# Substitutions in an antibody Fv against a Bacillota sporulation protein

The target was a sporulation protein from Bacillota, possibly a single domain of it: MARKLSPAERASEIFELPLESFAGVPKLTVTGRSYAVVEHHKGLSLYTKERIEVEGSRVRLCISGTDLSLAAMDREVLILRGEILSAEFE

The starting Fv, numbered sequentially along its heavy (H:) and light (L:) chains, was: VH: QVQLVQSGAEVKKPGASVKVSCKASGYTFSRRLLHWVRQAPGQGLEWIGYIDPRDGKAYYNQKFKNRVTMTRDTSTSTAYMELSRLRSEDTAVYYCARQLIIIGDRLVNKLIWGQGTTLTVSS VL: DIQMTQSPSSLSASVGDRVTITCKASQSLDDSYSNNINWYQQKPGKAPKLLIYAVDILESGVPSRFSGSGSGTDFTLTISPVQAEDFATYYCQQFHISYLTFGAGTKLELK

In silico complex, binder last:
């Protein structure tokens, strides 16, 4: 994917926040309980139908649910589907 | 360097139980799924299941569901697989394997294997 | 569960031959991101050794005479040219999310 502003970089620009405040930290956007967009991932440590763990630089995003799967992905963004029950940053 | 070091060979009688250990090093134990796979003499590889080391929840292949229990001890970075009501056909080498997920242009999975534990079940 | 049908169960080849081993999955993978077929070599008394992952990516340190290809339900491992040290059993393996499925194996015997 060509270089362009990530959602975090764009948010930092619009709200005049330091760019480093968002860089390397996973961002979760949930639409209803069936779809989620995860940005700024450093990969996955776990990928099961019940639990997906997304790595960040200093934190990890842990998503629990049922029938979870990836709908799409690239180096910057993961799109998840399934029944999302909880999410936790660690 | 990632390593999985398994417990030594076991000899058991039919009807007994066995508990195989797998000590992990070189990575954060709680952050990767750990699988168990066995191989009977002269036969192929057979998946037994996995454990999520963070919370201890396990998924078992239906073939083994009523006879296998997977556990772990996060303080020692060690996983365990217990197989009960042993039969002669449980004679096999039992492997633990850690799953690594890599994301780039596509999602990629790899396994890193332990050395194997030989179980012999005989009268 | 998804099943992997591996063929042939055994074959004999001479050094220098081109050999192909196939695996068929019982269900097609619709996800373009989930090309999760791995190939292993196993010699007696040893754990499986990864050769190819993600269908066609060569593991570090594995000779380029090994290659993988395939899509949908049909996948192949090719060894060309076969060398004497390639006597072993070969397995395909699939991840379906985190469920593992192995082919039954192909024993390659040198003539």
């Amino acid at each position: 994917m060509a270089r362009k502003l990530s959602p975090a970089e764009r948010a930092s620009e619009i709200f005049e926040l330091p760019l480093e405040s968002f860089a390397g930290v996973p961002k979760l956007t949930v639409t209803g309980r069936s779809y989620a967009v995860v940005e700024h991932h450093k990969g996955l440590s776990l990928y099961t139908k019940e639990r997906i763990e997304v790595e960040g630089s200093r934190v990890r995003l842990c998503i629990s649910g049922t029938d979870l799967s990836l709908a799409a992905m690239d180096r910057e963004v993961l799109i998840l589907r399934g029944e999302i029950l909880s999410a936790e940053f660690e | 360097q990632v390593q999985l070091v398994q417990s030594g060979a076991e000899v058991k009688k039919p009807g007994a139980s066995v508990k195989v250990s797998c000590k992990a090093s070189g990575y954060t134990f709680s952050r990767r799924l750990l699988h168990w796979v066995r191989q009977a003499p002269g036969q192929g590889l057979e998946w037994i299941g996995y454990i999520d080391p963070r919370d201890g929840k396990a998924y078992y292949n239906q073939k083994f569901k009523n006879r296998v229990t997977m556990t772990r001890d996060t303080s020692t970075s060690t996983a365990y697989m217990e197989l009960s009501r042993l039969r002669s056909e449980d004679t096999a080498v039992y492997y633990c394997a850690r799953q690594l997920i890599i994301i780039g242009d596509r999602l990629v999975n790899k396994l890193i294997w332990g050395q194997g534990t030989t179980l012999t079940v005989s009268s | 569960d998804i099943q992997m049908t591996q063929s042939p169960s055994s074959l004999s080849a001479s050094v220098g031959d081109r050999v192909t081993i196939t695996c068929k999955a019982s269900q097609s993978l619709d996800d373009s991101y989930s090309n999760n077929i791995n190939w292993y070599q196993q010699k007696p008394g040893k754990a499986p050794k990864l050769l190819i992952y993600a269908v066609d990516i060569l593991e570090s340190g594995v000779p380029s005479r090994f290659s993988g290809s395939g899509s949908g339900t049909d996948f192949t491992l090719t060894i060309s040219p076969v060398q004497a040290e390639d006597f072993a059993t070969y397995y395909c393996q699939q991840f379906h999310i985190s469920y593992l499925t192995f082919g039954a194996g192909t024993k390659l015997e040198l003539k």

All structures and binding effects described here were computed, and none was observed experimentally.

## Mutant 1

H:R31->Y, H:R106->H and L:I97->P together ranked worse than the parent, here the starting Fv. H:R31 had formed a salt bridge with target E55, H:R106 had grazed M73, and L:I97 had packed against Y47, T48 and K49. Tyrosine removed a charge and proline may have distorted CDR-L3, but the mutant had no reliable pose to check this against.

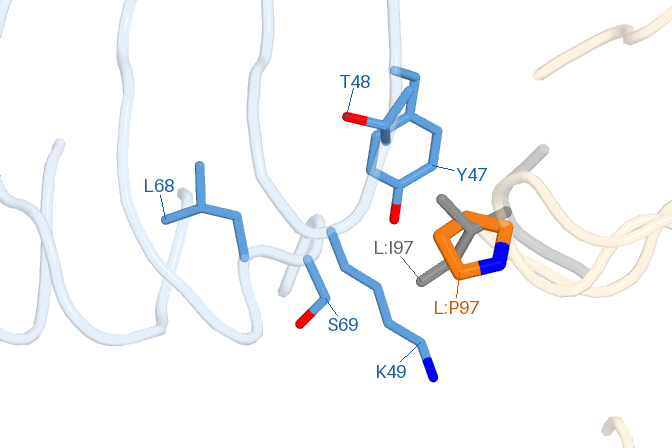
L:I97->P, with the old side chain gray, the new one orange and target residues including Y47, T48 and K49 blue. Here and below, any dashes link polar atoms that lie close in one sampled model; a bond that most other predictions lack is treated as absent in the text.

## Mutant 2

With H:S30->W, H:R31->D and L:Y33->W, predicted affinity was lower. H:S30 had made no steady contact, while L:Y33 had rested on target M73. The new contacts were uncertain, though an aspartate at H:31 could have repelled target E55.

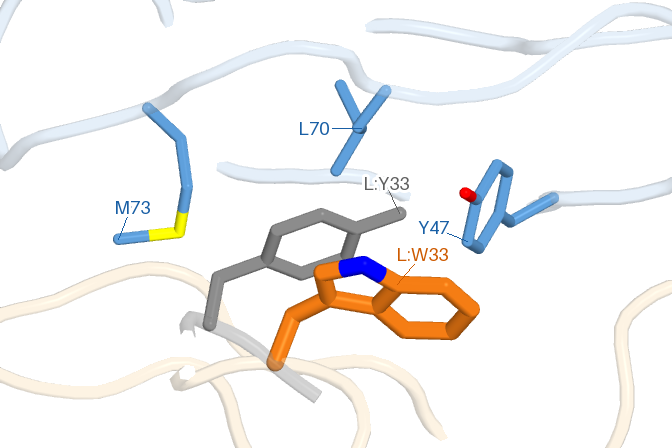
L:Y33->W overlaid on the parent's pose, near target Y47, L70 and M73.

## Mutant 3

H:R54->I alone was predicted to be damaging. This CDR-H2 arginine had bridged to target E53 and E90, despite lying near the like charges of R51 and R60. Isoleucine could not be placed confidently, but the result suggested that the salt bridges outweighed the repulsion.

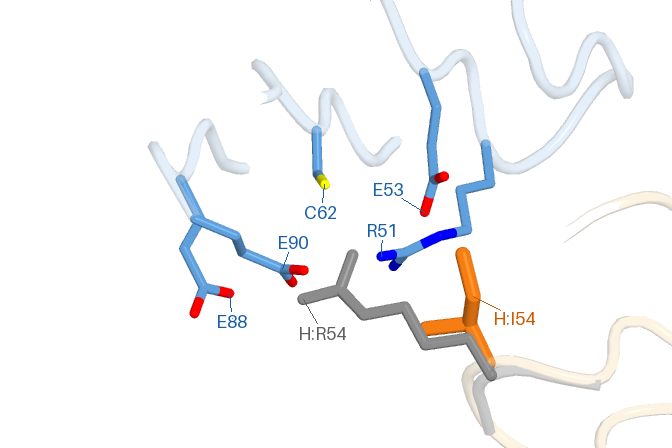
H:R54->I beside target R51, E53 and E90.

## Mutant 4

H:R54->Y also scored below the parent. Tyrosine offered bulk and a hydrogen-bonding group, yet gave no dependable pose. Like isoleucine, it probably lacked the charge that suited target E53 and E90.

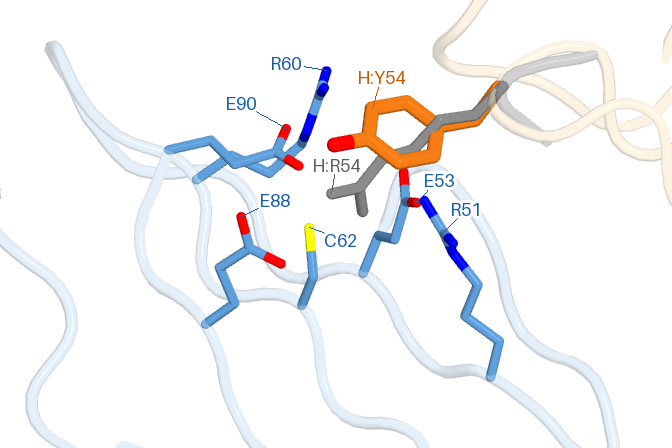
H:R54->Y on the parent's pose, with target R51, E53, R60 and E90.

## Mutant 5

Computed binding went down with H:R32->G, H:L33->H and H:Y50->R. The original residues had covered a target strand: H:R32 on S45, H:L33 on L46 and T48, and H:Y50 on T48. That packing may have suffered, although the new arrangement was unresolved and no substitution could be singled out.

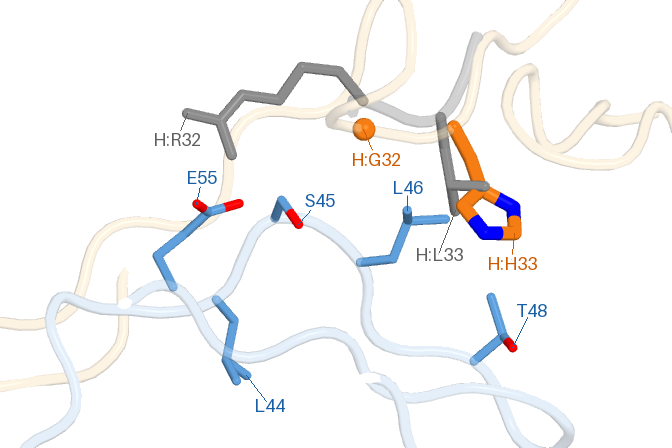
H:L33->H and H:R32->G superimposed on the parent's pose, by target S45, L46 and T48.

## Mutant 6

The combination of H:R31->K, H:L33->Y and L:I97->Y ranked worse. Lysine kept the positive charge, while the tyrosines replaced aliphatic side chains lying along target L46 to K49. Crowding was plausible, but no trustworthy model showed it.

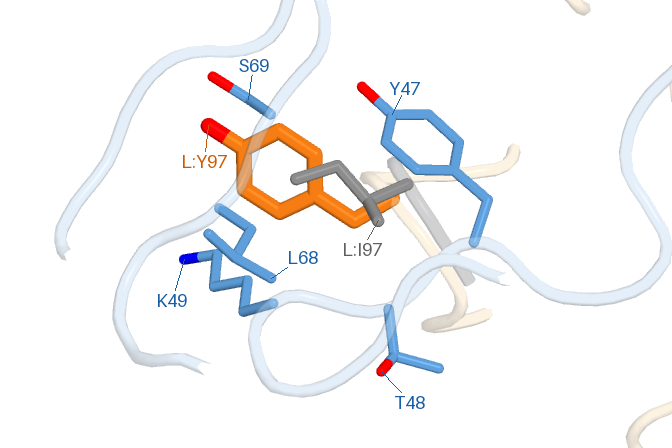
L:I97->Y laid onto the parent's pose, near target Y47, T48 and K49.

## Mutant 7

On its own, H:R31->N lowered predicted affinity. The CDR-H1 arginine had paired with target E55 and packed on R60. Asparagine's placement was uncertain, but being shorter and neutral, it presumably gave up both reach and charge.

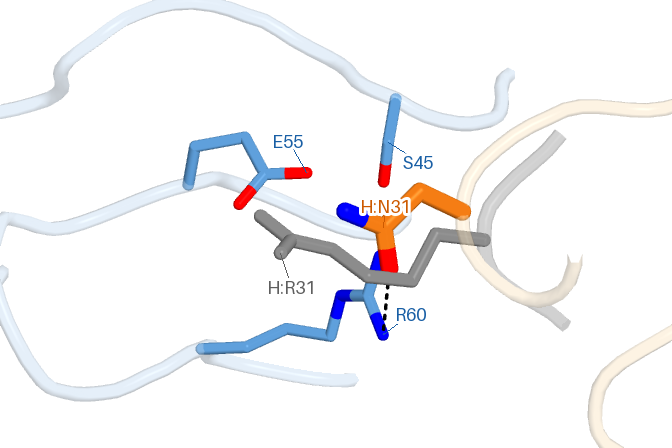
H:R31->N with target S45, E55 and R60.

## Mutant 8

L:S98->G scored below the parent. In CDR-L3, this serine had hydrogen-bonded to the backbone of target Y47 and touched T48. Glycine has no hydroxyl and may also have loosened the loop, though its contacts could not be established.

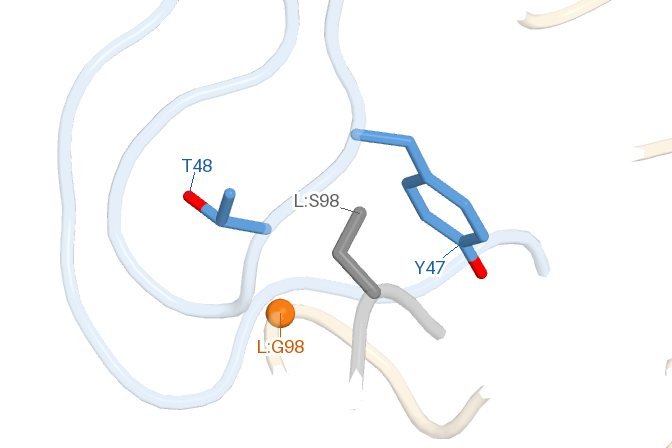
L:S98->G next to target Y47 and T48.

## Mutant 9

H:Y50->D, H:R54->Y and H:L107->I were jointly predicted to be damaging. H:Y50 had leaned on target T48 and H:L107 on Y47. No clear pose emerged. H:R54->Y had already ranked worse alone, so the effect of the other two remained unknown.

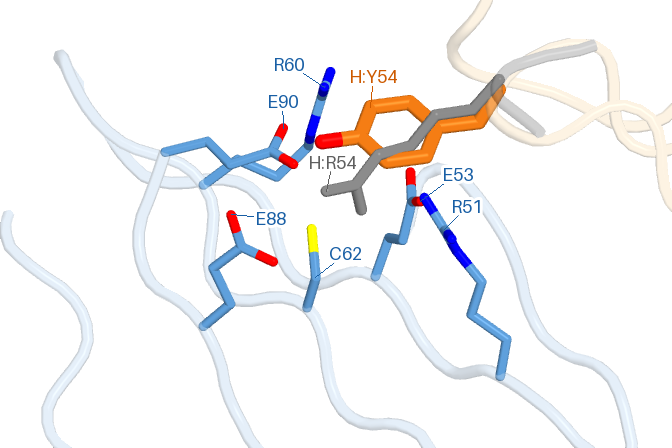
H:R54->Y overlaid on the parent's pose, among target R51, E53 and E90.

## Mutant 10

Predicted affinity was lower after H:L33->F, H:D55->N and L:S98->A. These enlarged the side chain on target L46 and T48, neutralized a partner of R51, and removed the hydroxyl near the Y47 backbone. With the binding mode uncertain, any of them could have contributed.

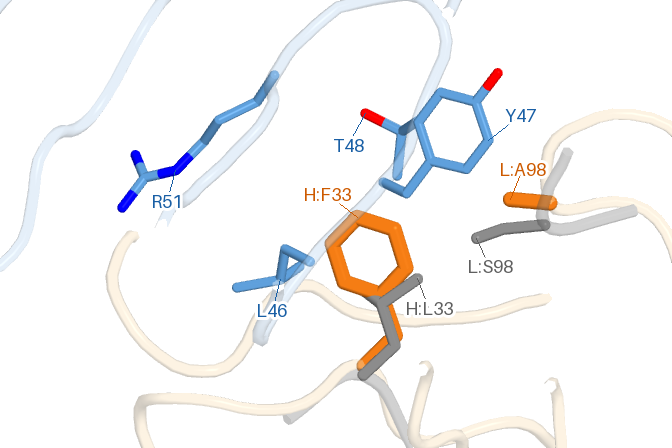
H:L33->F and L:S98->A on the parent's pose, with target L46, Y47 and T48.

## Mutant 11

The mutant carrying H:R32->T, H:R54->N and H:D105->T ranked worse. H:R32 had contacted target S45, H:R54 had paired with E53 and E90, and H:D105 with R75. Lost charge pairing was a likely cause, although the replacements could not be located reliably.

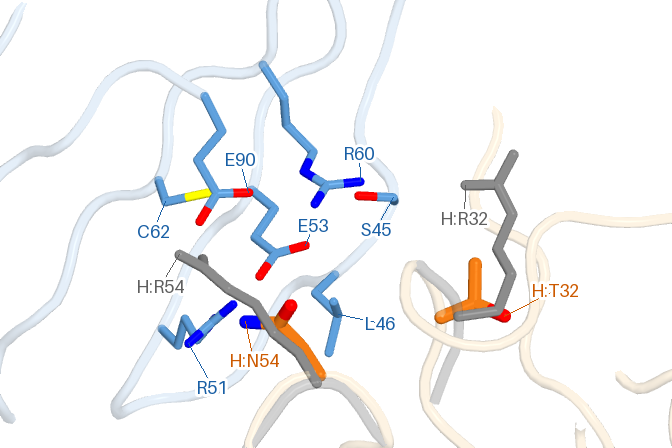
H:R54->N and H:R32->T superimposed on the parent's pose, near target S45, E53 and E90.

## Mutant 12

H:L33->F, H:D52->L and H:D105->S sent computed binding down. The aspartates had formed salt bridges with target R51 and R75, respectively, and H:L33 had sat against L46 and T48. The model was too uncertain to separate lost charge from poor fit.

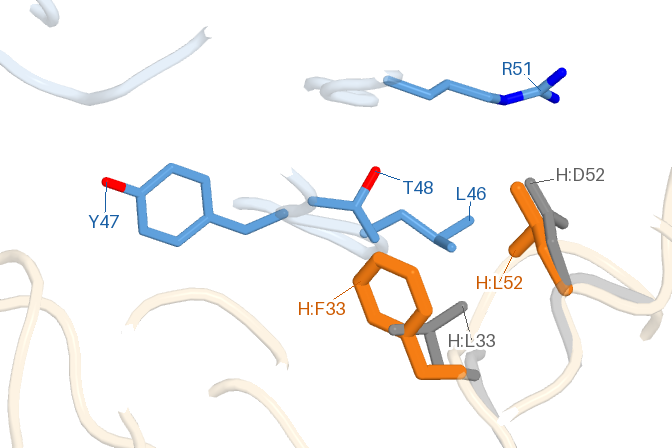
H:L33->F and H:D52->L laid onto the parent's pose, by target L46, T48 and R51.

## Mutant 13

H:L33->Y, L:N36->D and L:I97->Y scored below the parent, which remained the starting Fv. L:N36 had no stable target contact. The tyrosine pair from mutant 6 recurred, again suggesting a poor fit along target L46 to K49, without a firm pose to confirm it.

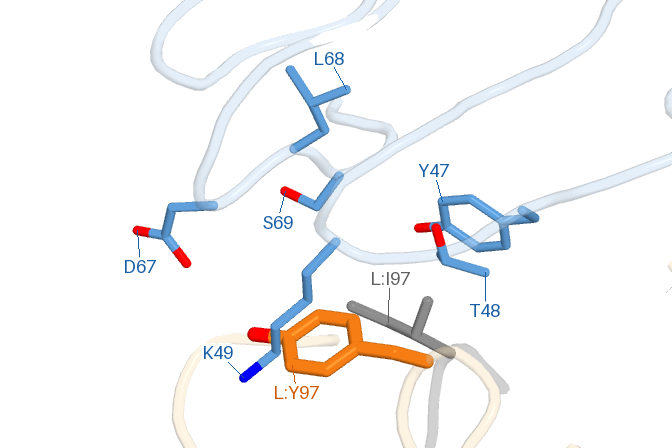
L:I97->Y on the parent's pose, beside target Y47, T48 and K49.

## Mutant 14

With H:D52->Y, H:R106->V and H:V108->W, the Fv ranked far better and became the new parent. At H:52, a salt bridge with target R51 gave way to packing on L46 and E53 and a hydrogen bond to E53. Tyrosine's ring and hydroxyl seemed well matched to this partly nonpolar, partly acidic patch.

H:106 still only grazed target M73 and H:108 still had no steady contact, but H:L107 between them gained packing on M73. The tyrosine was the most visible explanation, though it was never tested alone and a shift in CDR-H3 may have helped.

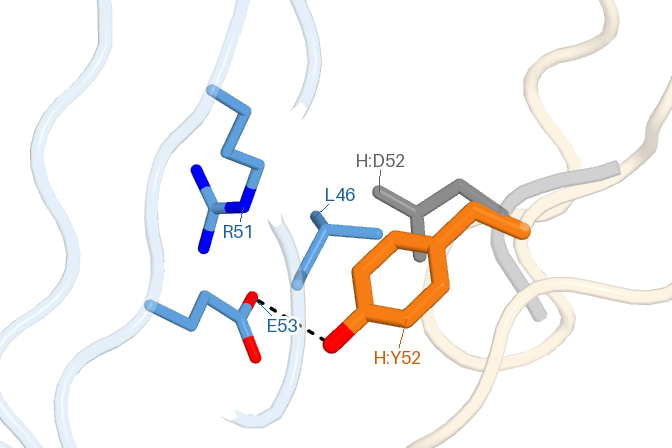
H:D52->Y with target L46, R51 and E53.

## Mutant 15

H:G104->E raised predicted affinity and was carried forward. Glycine had scarcely reached target M73, whereas glutamate packed against R75. An acid plausibly suited that arginine, although no salt bridge between them was modelled. Elsewhere, H:R32 gained a hydrogen bond to the target L44 backbone, and H:L107 lost its packing on M73.

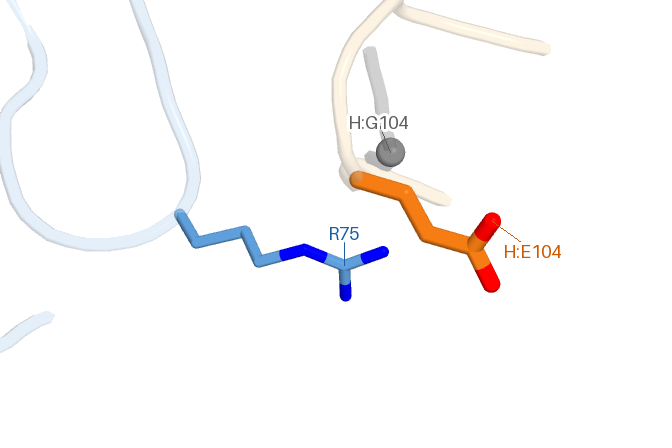
H:G104->E beside target R75.

## Mutant 16

H:S30->Q, H:W108->I and H:N109->Q scored above the parent, and all were kept. H:30 and H:108 made no steady target contact before or after, and H:Q109 gained only a glancing touch on target Y47. The contacts did not explain the improvement.

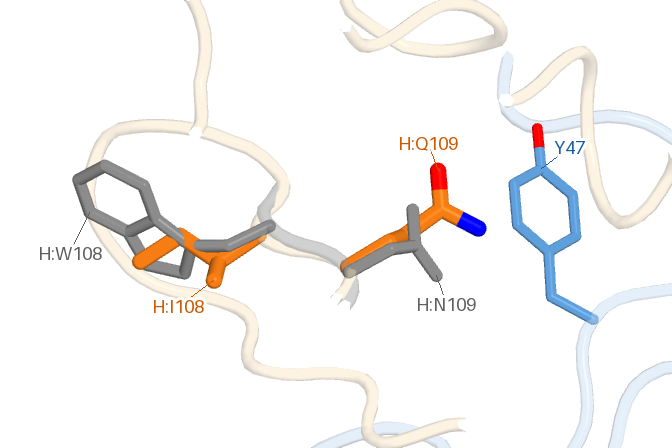
H:N109->Q and H:W108->I with target Y47.

## Mutant 17

H:R31->Y, H:I103->F and L:S34->Y ranked far worse, so the parent was retained. H:R31 by then bridged to target E53 and E90; tyrosine kept only the packing on R60. H:F103 still touched target H41 and M73 but traded L44 for G43 and L78. L:Y34 lost the serine's faint contacts with target Y47, S69 and L70.

Other contacts disappeared too: H:R32 on target S45, H:E104 on R75, and a salt bridge from L:D31 to R81. This suggested a broad disturbance that could not be assigned to one substitution.

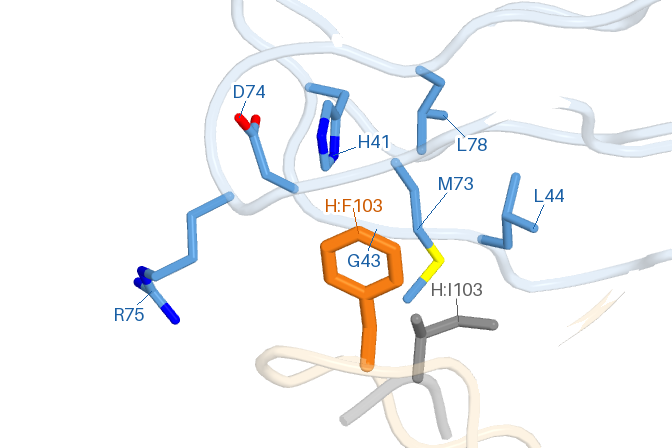
H:I103->F among target H41, G43, L44, M73 and L78.

## The final design and what the target favored

Mutant 16 was the best overall and ranked far better than the start. It carried H:S30->Q, H:D52->Y, H:G104->E, H:R106->V, H:V108->I and H:N109->Q, and its interface was predicted with confidence.

Its sequence was: VH: QVQLVQSGAEVKKPGASVKVSCKASGYTFQRRLLHWVRQAPGQGLEWIGYIYPRDGKAYYNQKFKNRVTMTRDTSTSTAYMELSRLRSEDTAVYYCARQLIIIEDVLIQKLIWGQGTTLTVSS VL: DIQMTQSPSSLSASVGDRVTITCKASQSLDDSYSNNINWYQQKPGKAPKLLIYAVDILESGVPSRFSGSGSGTDFTLTISPVQAEDFATYYCQQFHISYLTFGAGTKLELK

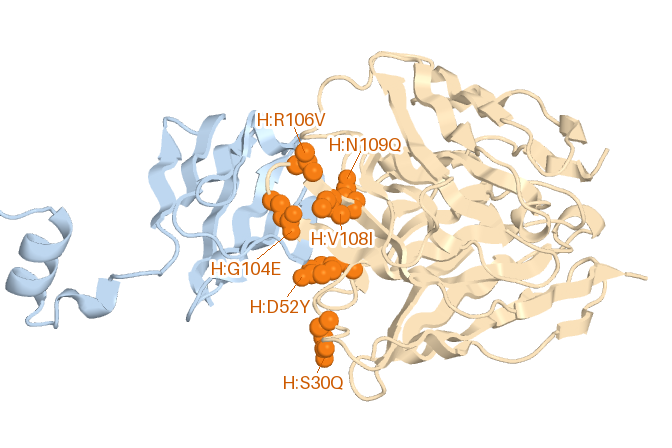
The final complex, with the target pale blue, the binder pale orange and side chains that differ from the start as orange spheres.

The predictions favored close packing along target S45 to K49, from H:R32, aliphatic H:L33, H:I101, H:L107 and L:I97, and aromatic H:Y50, H:Y52 and L:Y99. Hydroxyls added hydrogen bonds, from H:Y52 to target E53 and from L:S98 to the Y47 backbone. H:I103 and L:Y33 covered the surface around target M73.

Around this core, they favored complementary charges: arginines at H:31 and H:54 for target E53 and E90, acids at H:104 and H:105 by R75, and L:D31 opposite R81.

The clearest things to avoid were neutral replacements for those arginines and glycine at L:98, which were predicted to be damaging as single substitutions. Aromatics at H:33, H:103 or L:97 also looked unfavorable, but that evidence came only from combined substitutions.